Minibinder variants against transcription elongation factor GreAB

The target is the transcription elongation factor GreAB from Bacteroidota, possibly just one domain of it. The site is a largely hydrophobic helical face with some polar side chains, and the binder is a helical minibinder of 69 residues. All structures and outcomes here are computed, so any statement about binding is a prediction from a modeled interface, not a measurement.

Target sequence: MVRQGKDKRPVCSFYSGSGQDQLIVLGALRIYSTIQSIFLTLIALEMKDNIQITELDYVRLCGLVNSVKNLKTVELKNLSFLGEEIKRAERVSSEQIAPDFVTMNSQVEVIDLDTGRPMVVKLVYPKNADFKVGNISVLSPLGAALLGYRTGSIISFEVPKGIKRMEIKRILYQPEANGEYLV

Starting binder: MFTDEELEAMLERQLRIMREAGFTPREQRVFYRLTRRLWRFLRPIPEFAGMTPEEFDEFLEEVLRELRQ

Folding the sequences together gives this model.
Amino acid sequence: MVRQGKDKRPVCSFYSGSGQDQLIVLGALRIYSTIQSIFLTLIALEMKDNIQITELDYVRLCGLVNSVKNLKTVELKNLSFLGEEIKRAERVSSEQIAPDFVTMNSQVEVIDLDTGRPMVVKLVYPKNADFKVGNISVLSPLGAALLGYRTGSIISFEVPKGIKRMEIKRILYQPEANGEYLV
Amino acid sequence: MFTDEELEAMLERQLRIMREAGFTPREQRVFYRLTRRLWRFLRPIPEFAGMTPEEFDEFLEEVLRELRQ
Repeated sequence: MVRQGKDKRPVCSFYSGSGQDQLIVLGALRIYSTIQSIFLTLIALEMKDNIQITELDYVRLCGLVNSVKNLKTVELKNLSFLGEEIKRAERVSSEQIAPDFVTMNSQVEVIDLDTGRPMVVKLVYPKNADFKVGNISVLSPLGAALLGYRTGSIISFEVPKGIKRMEIKRILYQPEANGEYLV
Repeated sequence: MFTDEELEAMLERQLRIMREAGFTPREQRVFYRLTRRLWRFLRPIPEFAGMTPEEFDEFLEEVLRELRQ
């Protein structure tokens, strides 16, 4: 029912001249709209934050996803994640991808957000992985989290102690930015 | 705030509406995940502690309307 009827104002005898009541109502509406705006911004960014992958990397990664055998449990999780990321990715020609996106064979500097320590890694296909020189497999937790993101992105991935978060600080080498479209 | 069961029922309805409006499965998963986080975040805030499922649904419908533009 309405109001009963008294919603509002029946309320004329309950007519309030108090500025405090108006400020309380306005304050509550302000909090509501502020949180709604923040949520809209966060969800819009998350929905529109698609990774970019070159057409060549897409084809090679699809081949990898469809052909890999004898994986450990962690690699199976990362393979499944990678498959979903590839499906949602914006595909871009090697000549058109911006130099601030992480592509296969890119060398990047990341910052561990817990410690502030930088590290340099090169994102490679599994057969070229070599921990001693910083070549990480795209099937590793960090590697799967890096592909297709741009500088400034904060990425996260599972480690034995929980979730690790890193910022992609800069790309030191991207094959496409150097005209190397077939590496 | 209202119960987890009421939230799930509301989200099932909203996700169906989103699917019919052309949101992708990924967008639906993002909406689900972030909405559950928001619900949990709002529970201790006095201005939101009494919010009904219908009021939260209206809150979300405005967000979805803006996302479509």

At the outset, the binder's second helix lies against target I35, F39, I43, E46 and M47. The following loop covers target I31 and Y32, and the third helix runs from target Y32 to M47. Each variant is made from and compared with the incumbent, the best design so far.

1. P25→F + R33→Y. Both sit in the binder's second helix, where P25 has no steady contact and R33 forms a salt bridge with target E46. The calculation favors the variant, which becomes the incumbent. In a shifted pose, F25 packs against target S80, F81 and E84, with a backbone hydrogen bond to E84, while Y33 rests on target R165. Binder T24, R26 and R29 also gain contacts. The rings probably extend the buried surface enough to outweigh the lost salt bridge, though this variant cannot apportion the credit.

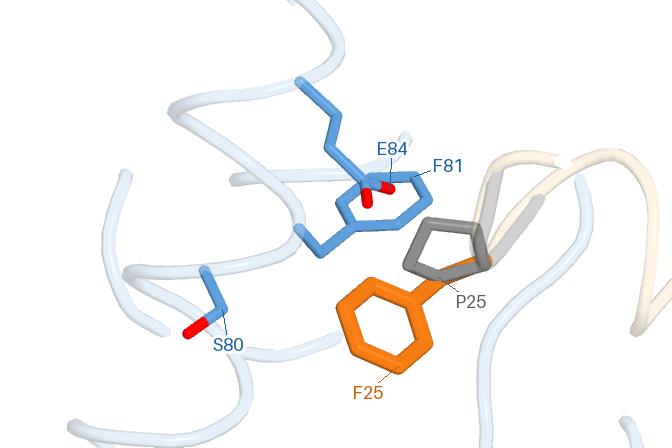
P25→F beside target S80, F81 and E84, with the old binder laid onto the new pose; the old side chain is gray, the new one orange and the target's residues blue. Here and below, any dashes link polar atoms that lie close in one sampled model; the text goes by what most predictions agree on, which may be fewer bonds.

2. E58→Y. This third-helix glutamate only grazes target Y32. By the model, binding is about as likely as before, and the incumbent stays. Y58 reaches target R9, and binder E62 gains hydrogen bonds to target Y32 and Q36. The added contacts bring no clear benefit, perhaps because they lie at the exposed edge of the site.

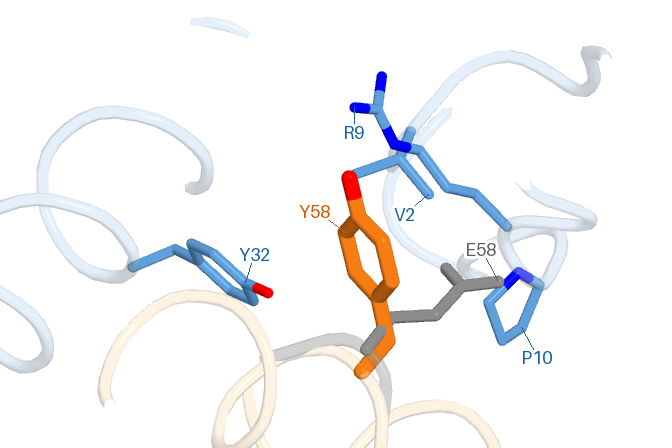
E58→Y with target V2, R9, P10 and Y32.

3. E6→D + Y33→R. E6, in the first helix, has no steady contact, and Y33 lies on target R165. The variant is disfavored by the calculation and set aside. D6 also sits clear of the target, R33 only brushes target S153 and I154, and binder F25 loses its hold on target S80 and E84. Losing the tyrosine is the likelier cause, since position 6 is outside the interface.

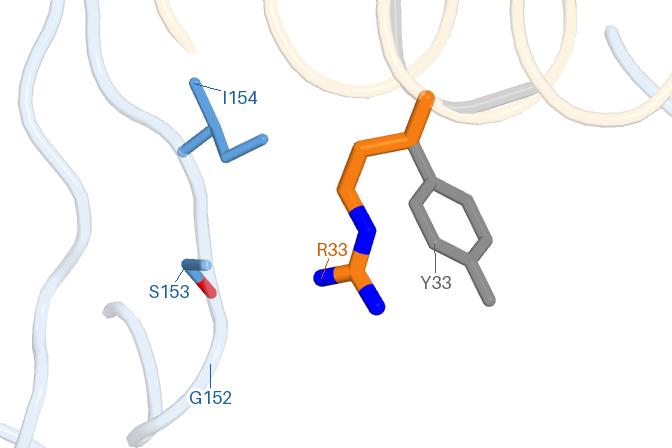
Y33→R near target G152, S153 and I154, with the old binder laid onto the new pose.

4. M18→E + L67→F. M18, in the first helix, lightly touches target M47; L67, in the third, nestles among target L40, I43, A44 and M47. The model makes this variant much less likely to bind. E18 has no steady contact, F67 loses A44, and the pose shifts, drawing binder T24 and F25 away from target E84. A rigid ring may fit poorly where leucine does well, or the new charge may be unwelcome near a hydrophobic surface.

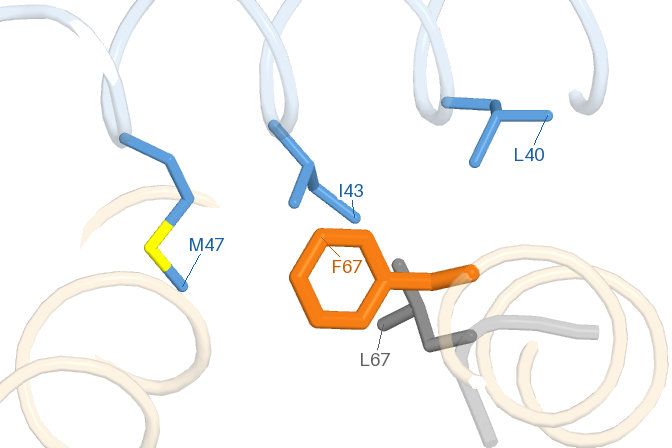
L67→F against target L40, I43 and M47, with the old binder laid onto the new pose.

5. R29→F + F59→W. R29, in the second helix, leans on target F81. F59, in the third, packs against target Y32, I35 and Q36 and makes a backbone hydrogen bond to Q36. The calculation strongly disfavors the pair. No reliable pose emerges, so new contacts cannot be read. Tryptophan could be too bulky for the space phenylalanine fills, but the loss of R29 may matter too.

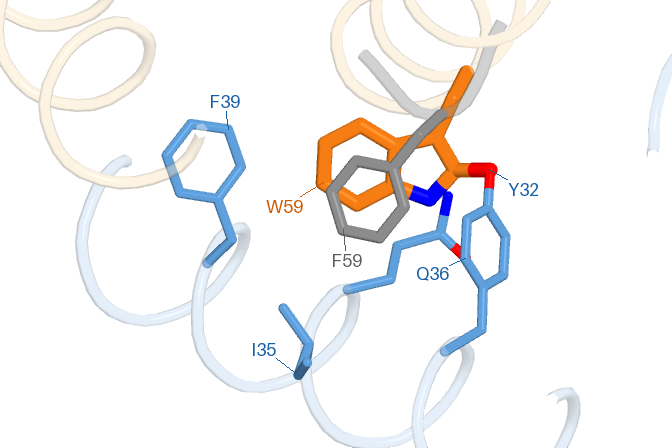
F59→W with target Y32, I35, Q36 and F39.

6. R26→K + L34→K. In the second helix, R26 hydrogen-bonds to target Y149 and the backbone of E46 and M47, despite the nearby positive charge of target R88. L34 covers target F39 and I43. Binding is less likely, by the model. K26 instead bonds to the backbone of target D49, K34 adds a salt bridge to target E46, and binder F25 and R29 lose packing. Lysine probably cannot reproduce the spread of hydrogen bonds from arginine's guanidinium group, and a charge beside F39 and I43 may carry its own cost.

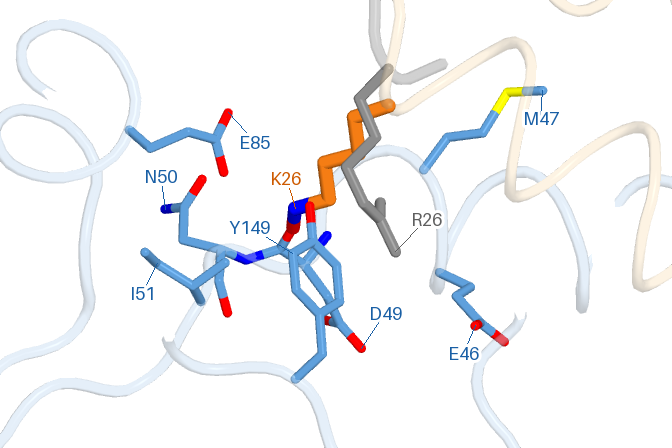
R26→K among target E46, M47, D49, E85 and Y149.

7. Y33→R. The tyrosine that rests on target R165 is now mutated alone. The calculation disfavors the change. R33 recovers the original salt bridge to target E46, but the pose moves, and binder T24 and F25 lose contacts at target E84 and S80. This isolates a preference for tyrosine over arginine, plausibly because a neutral ring can lie against R165 and help hold the whole helix in place.

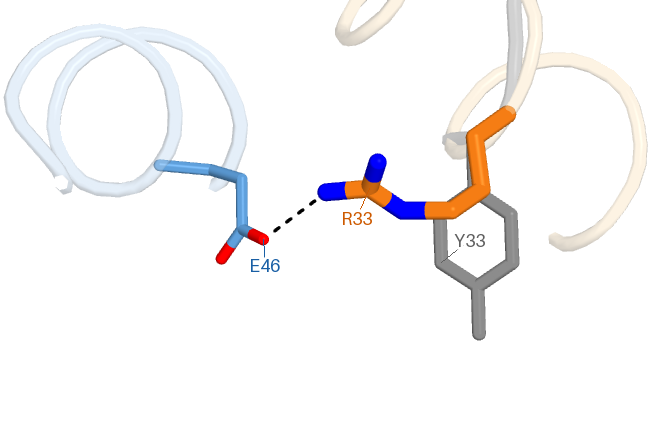
Y33→R with target E46, the old binder laid onto the new pose.

8. R26→T + E66→S. R26 bonds to target Y149 and the backbone of E46 and M47, while E66, in the third helix, lies against target L40. This variant is far less likely to bind, by the model. S66 still touches L40. T26 bonds to target E85 and Y149 but not to that backbone, and the pose shifts at the expense of binder T24 and F25. Threonine seems too short to span arginine's partners, though the smaller serine may contribute.

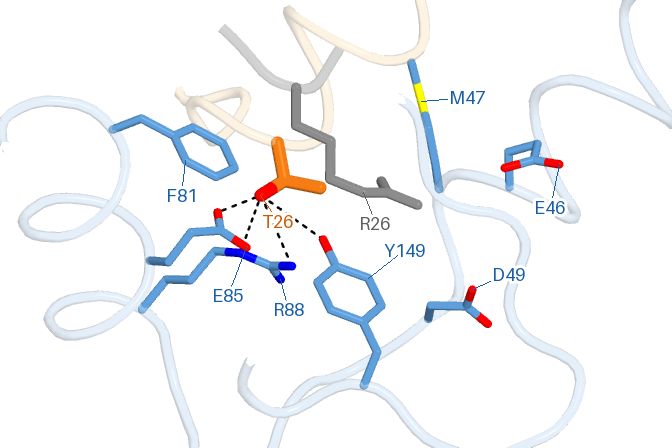
R26→T with target E46, M47, E85, R88 and Y149.

9. V30→I + R65→E. V30, in the second helix, sits against target E46 and M47; R65, in the third, has no steady contact. The variant is favored by the calculation and takes over as incumbent. I30 keeps the same partners, and E65 stays off the target. Binder R26 now meets target F81, while binder E62 and V63 gain a hydrogen bond and packing, respectively, at target Q36. Isoleucine's extra carbon may fill the space better, but an indirect effect of the charge reversal cannot be excluded.

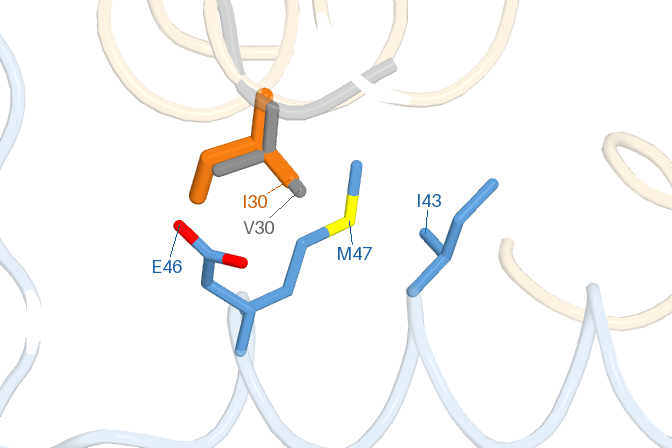
V30→I against target I43, E46 and M47.

10. I30→L + F48→W. I30 contacts target E46 and M47, and F48, in the loop, lies across target I31, Y32 and I35. The pair is heavily disfavored by the calculation. The model cannot place the binder with confidence. Both mutations preserve hydrophobicity, which suggests that shape matters: leucine branches differently, tryptophan is larger, and either could spoil the fit.

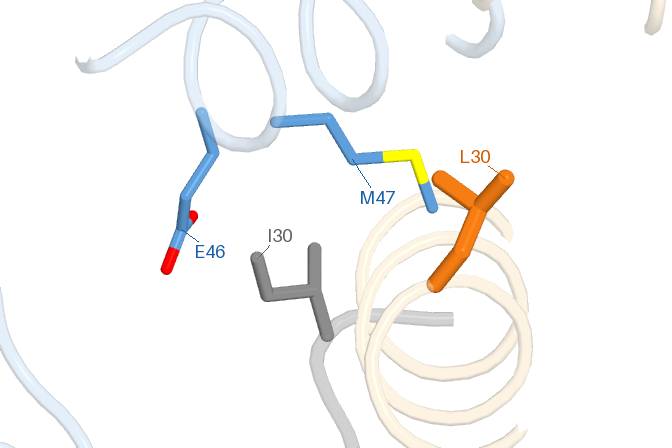
I30→L near target E46 and M47, with the variant laid onto the earlier design's pose.

11. F25→K + F59→W. F25 covers target S80, F81 and E84, and F59 covers target Y32, I35 and Q36. By the model, binding becomes much less likely. Again there is no dependable pose. Both variants carrying W59 end this way, which casts suspicion on its bulk, although it is never tested alone and this one also gives up the F25 ring.

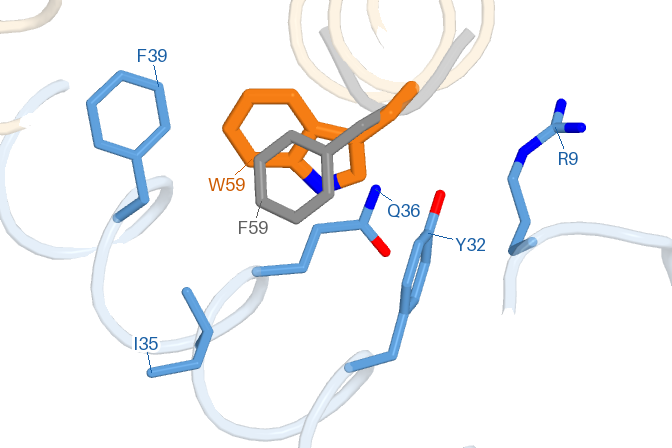
F59→W near target Y32, I35, Q36 and F39, with the variant laid onto the earlier design's pose.

12. L34→Y. The leucine packs against target F39 and I43. The model rates the variant more likely to bind, making it the new incumbent. Y34 keeps both partners, adds target L42 and E46, and hydrogen-bonds to E46. Binder I30 also gains target I43, and binder F59 gains target F39. Tyrosine appears to suit this boundary, with its ring on the hydrophobic patch and its hydroxyl available to the neighboring acid.

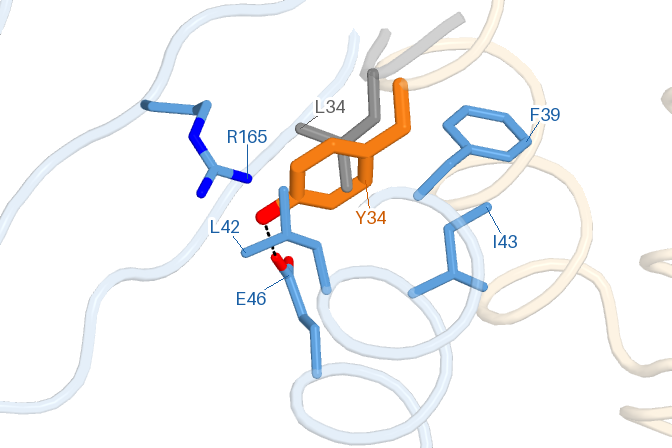
L34→Y with target F39, L42, I43 and E46.

13. E62→F + V63→L. In the third helix, E62 hydrogen-bonds to target Q36, and V63 fits among target Q36, F39 and L40. The calculation disfavors this combination. F62 touches Q36 without the hydrogen bond, L63 retains only L40, and binder F59 loses target I35. The larger side chains may prop the helix away from the surface, or the missing polar bond may be the main cost.

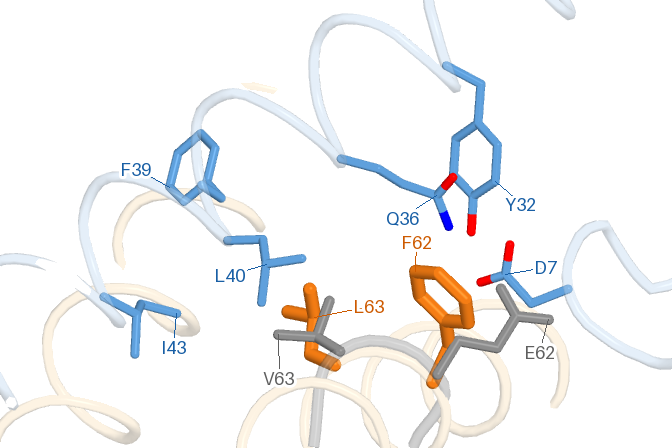
E62→F + V63→L with target Q36, F39 and L40.

14. Y33→R + Y34→K. Y33 by now touches target I163 as well as R165, and Y34 spans target F39, L42, I43 and E46. The variant is strongly disfavored by the calculation. Both new residues form salt bridges with target E46, and K34 keeps the tyrosine's packing partners. However, R33 brings a positive charge close to target R165, and binder R29 and I30 lose some packing. Ion pairs seem a poor substitute for the broad surfaces of these rings.

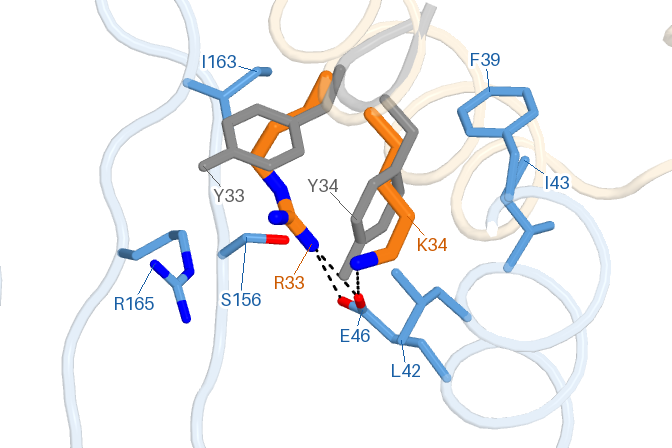
Y33→R + Y34→K with target F39, L42, I43, E46, I163 and R165.

15. V63→L + L67→I. V63 meets target Q36, F39 and L40, while L67 meets target L40, I43, A44 and M47. The model finds binding far less likely. L63 again keeps only L40, I67 loses A44, and binder F59 loses target I35 and its backbone bond to Q36. The similar pattern in variant 13 suggests that leucine at 63 unseats this helix, and altered branching at 67 may compound the problem.

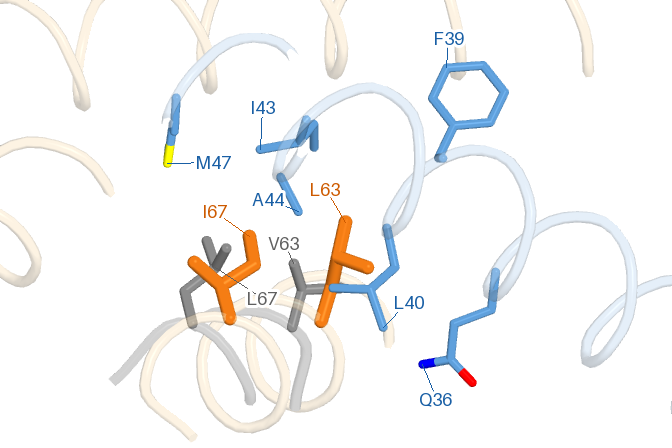
V63→L + L67→I against target Q36, F39, L40, I43, A44 and M47.

16. Y33→V + F41→L. Y33 lies on target I163 and R165; F41, further along the second helix, only skims target I35. The calculation disfavors the variant by a wide margin. V33 touches target I154 instead, L41 has no steady contact, and binder R26 and F59 lose some packing. Valine probably lacks the ring's reach, though replacing F41 could also disturb the binder's own fold.

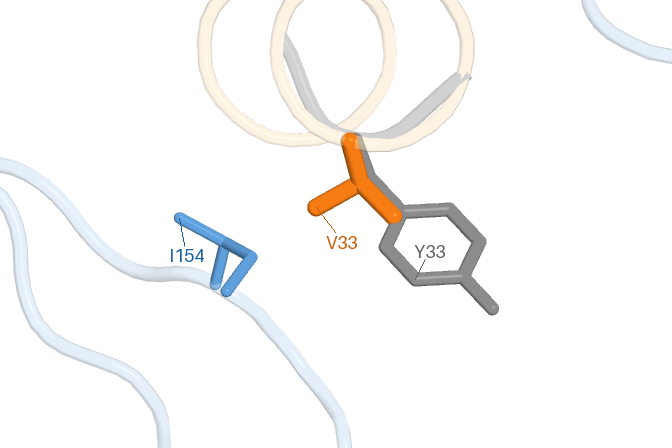
Y33→V beside target I154, with the old binder laid onto the new pose.

17. E47→K + V63→I. Binder E47, in the loop, rests on target A28 and I31, and V63 on target Q36, F39 and L40. The result is less likely to bind, by the model. I63 keeps the valine's partners, but K47 makes only glancing contact, and binder L42 loses target I35. A loosened loop or slight crowding at 63 could be responsible; the contacts do not settle which.

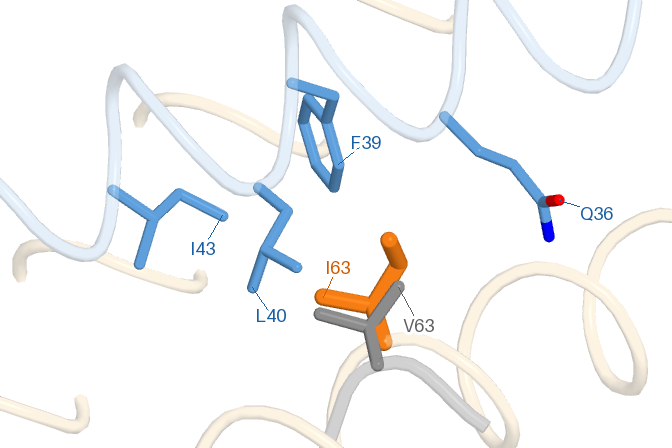
V63→I with target Q36, F39, L40 and I43.

18. F25→R + Y34→L. F25 packs against target S80, F81 and E84, and Y34 joins target F39, L42 and I43 to E46. This variant is disfavored by the calculation. R25 keeps F81 and E84 and hydrogen-bonds to S80, whereas L34 retreats to F39 and I43. The neighboring contacts gained in variant 12 disappear too, so losing the tyrosine may explain the result without any penalty from R25.

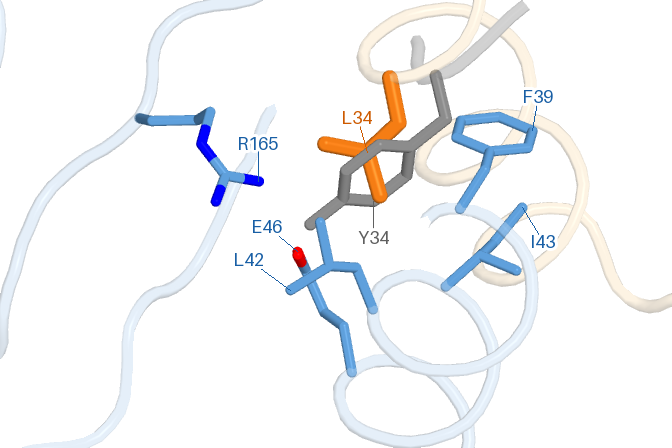
Y34→L with target F39, L42, I43 and E46.

The best design overall is variant 12, which carries P25→F + V30→I + R33→Y + L34→Y + R65→E. Its modeled interface is confident, and the calculation strongly favors it over the start.

Final binder: MFTDEELEAMLERQLRIMREAGFTFREQRIFYYYTRRLWRFLRPIPEFAGMTPEEFDEFLEEVLEELRQ

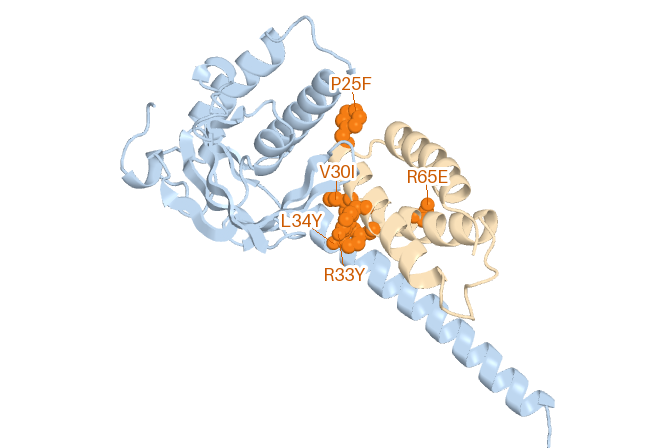
The whole final complex, with the target pale blue, the binder pale orange and side chains that differ from the start as orange spheres.

The predictions favor a binder that covers the target's hydrophobic face from I31 to M47 and also reaches toward F81 and R165. The clearest preferences are for tyrosine at binder 34, between the target's F39 patch and E46, and at binder 33, against target I163 and R165. The best design also has phenylalanine at 25 near target F81, isoleucine at 30 on target M47, and arginine at 26 bonding to the target's backbone and Y149, though none is tested alone.

Along the loop and third helix, the predictions favor keeping the hydrophobic shapes of binder F48, F59, V63 and L67, together with the hydrogen bond from binder E62 to target Q36. On the evidence of paired mutations, they discourage tryptophan at 48 or 59, a larger residue at 63, and a different shape at 67. They also discourage giving up either tyrosine for a smaller side chain or for a salt bridge to target E46.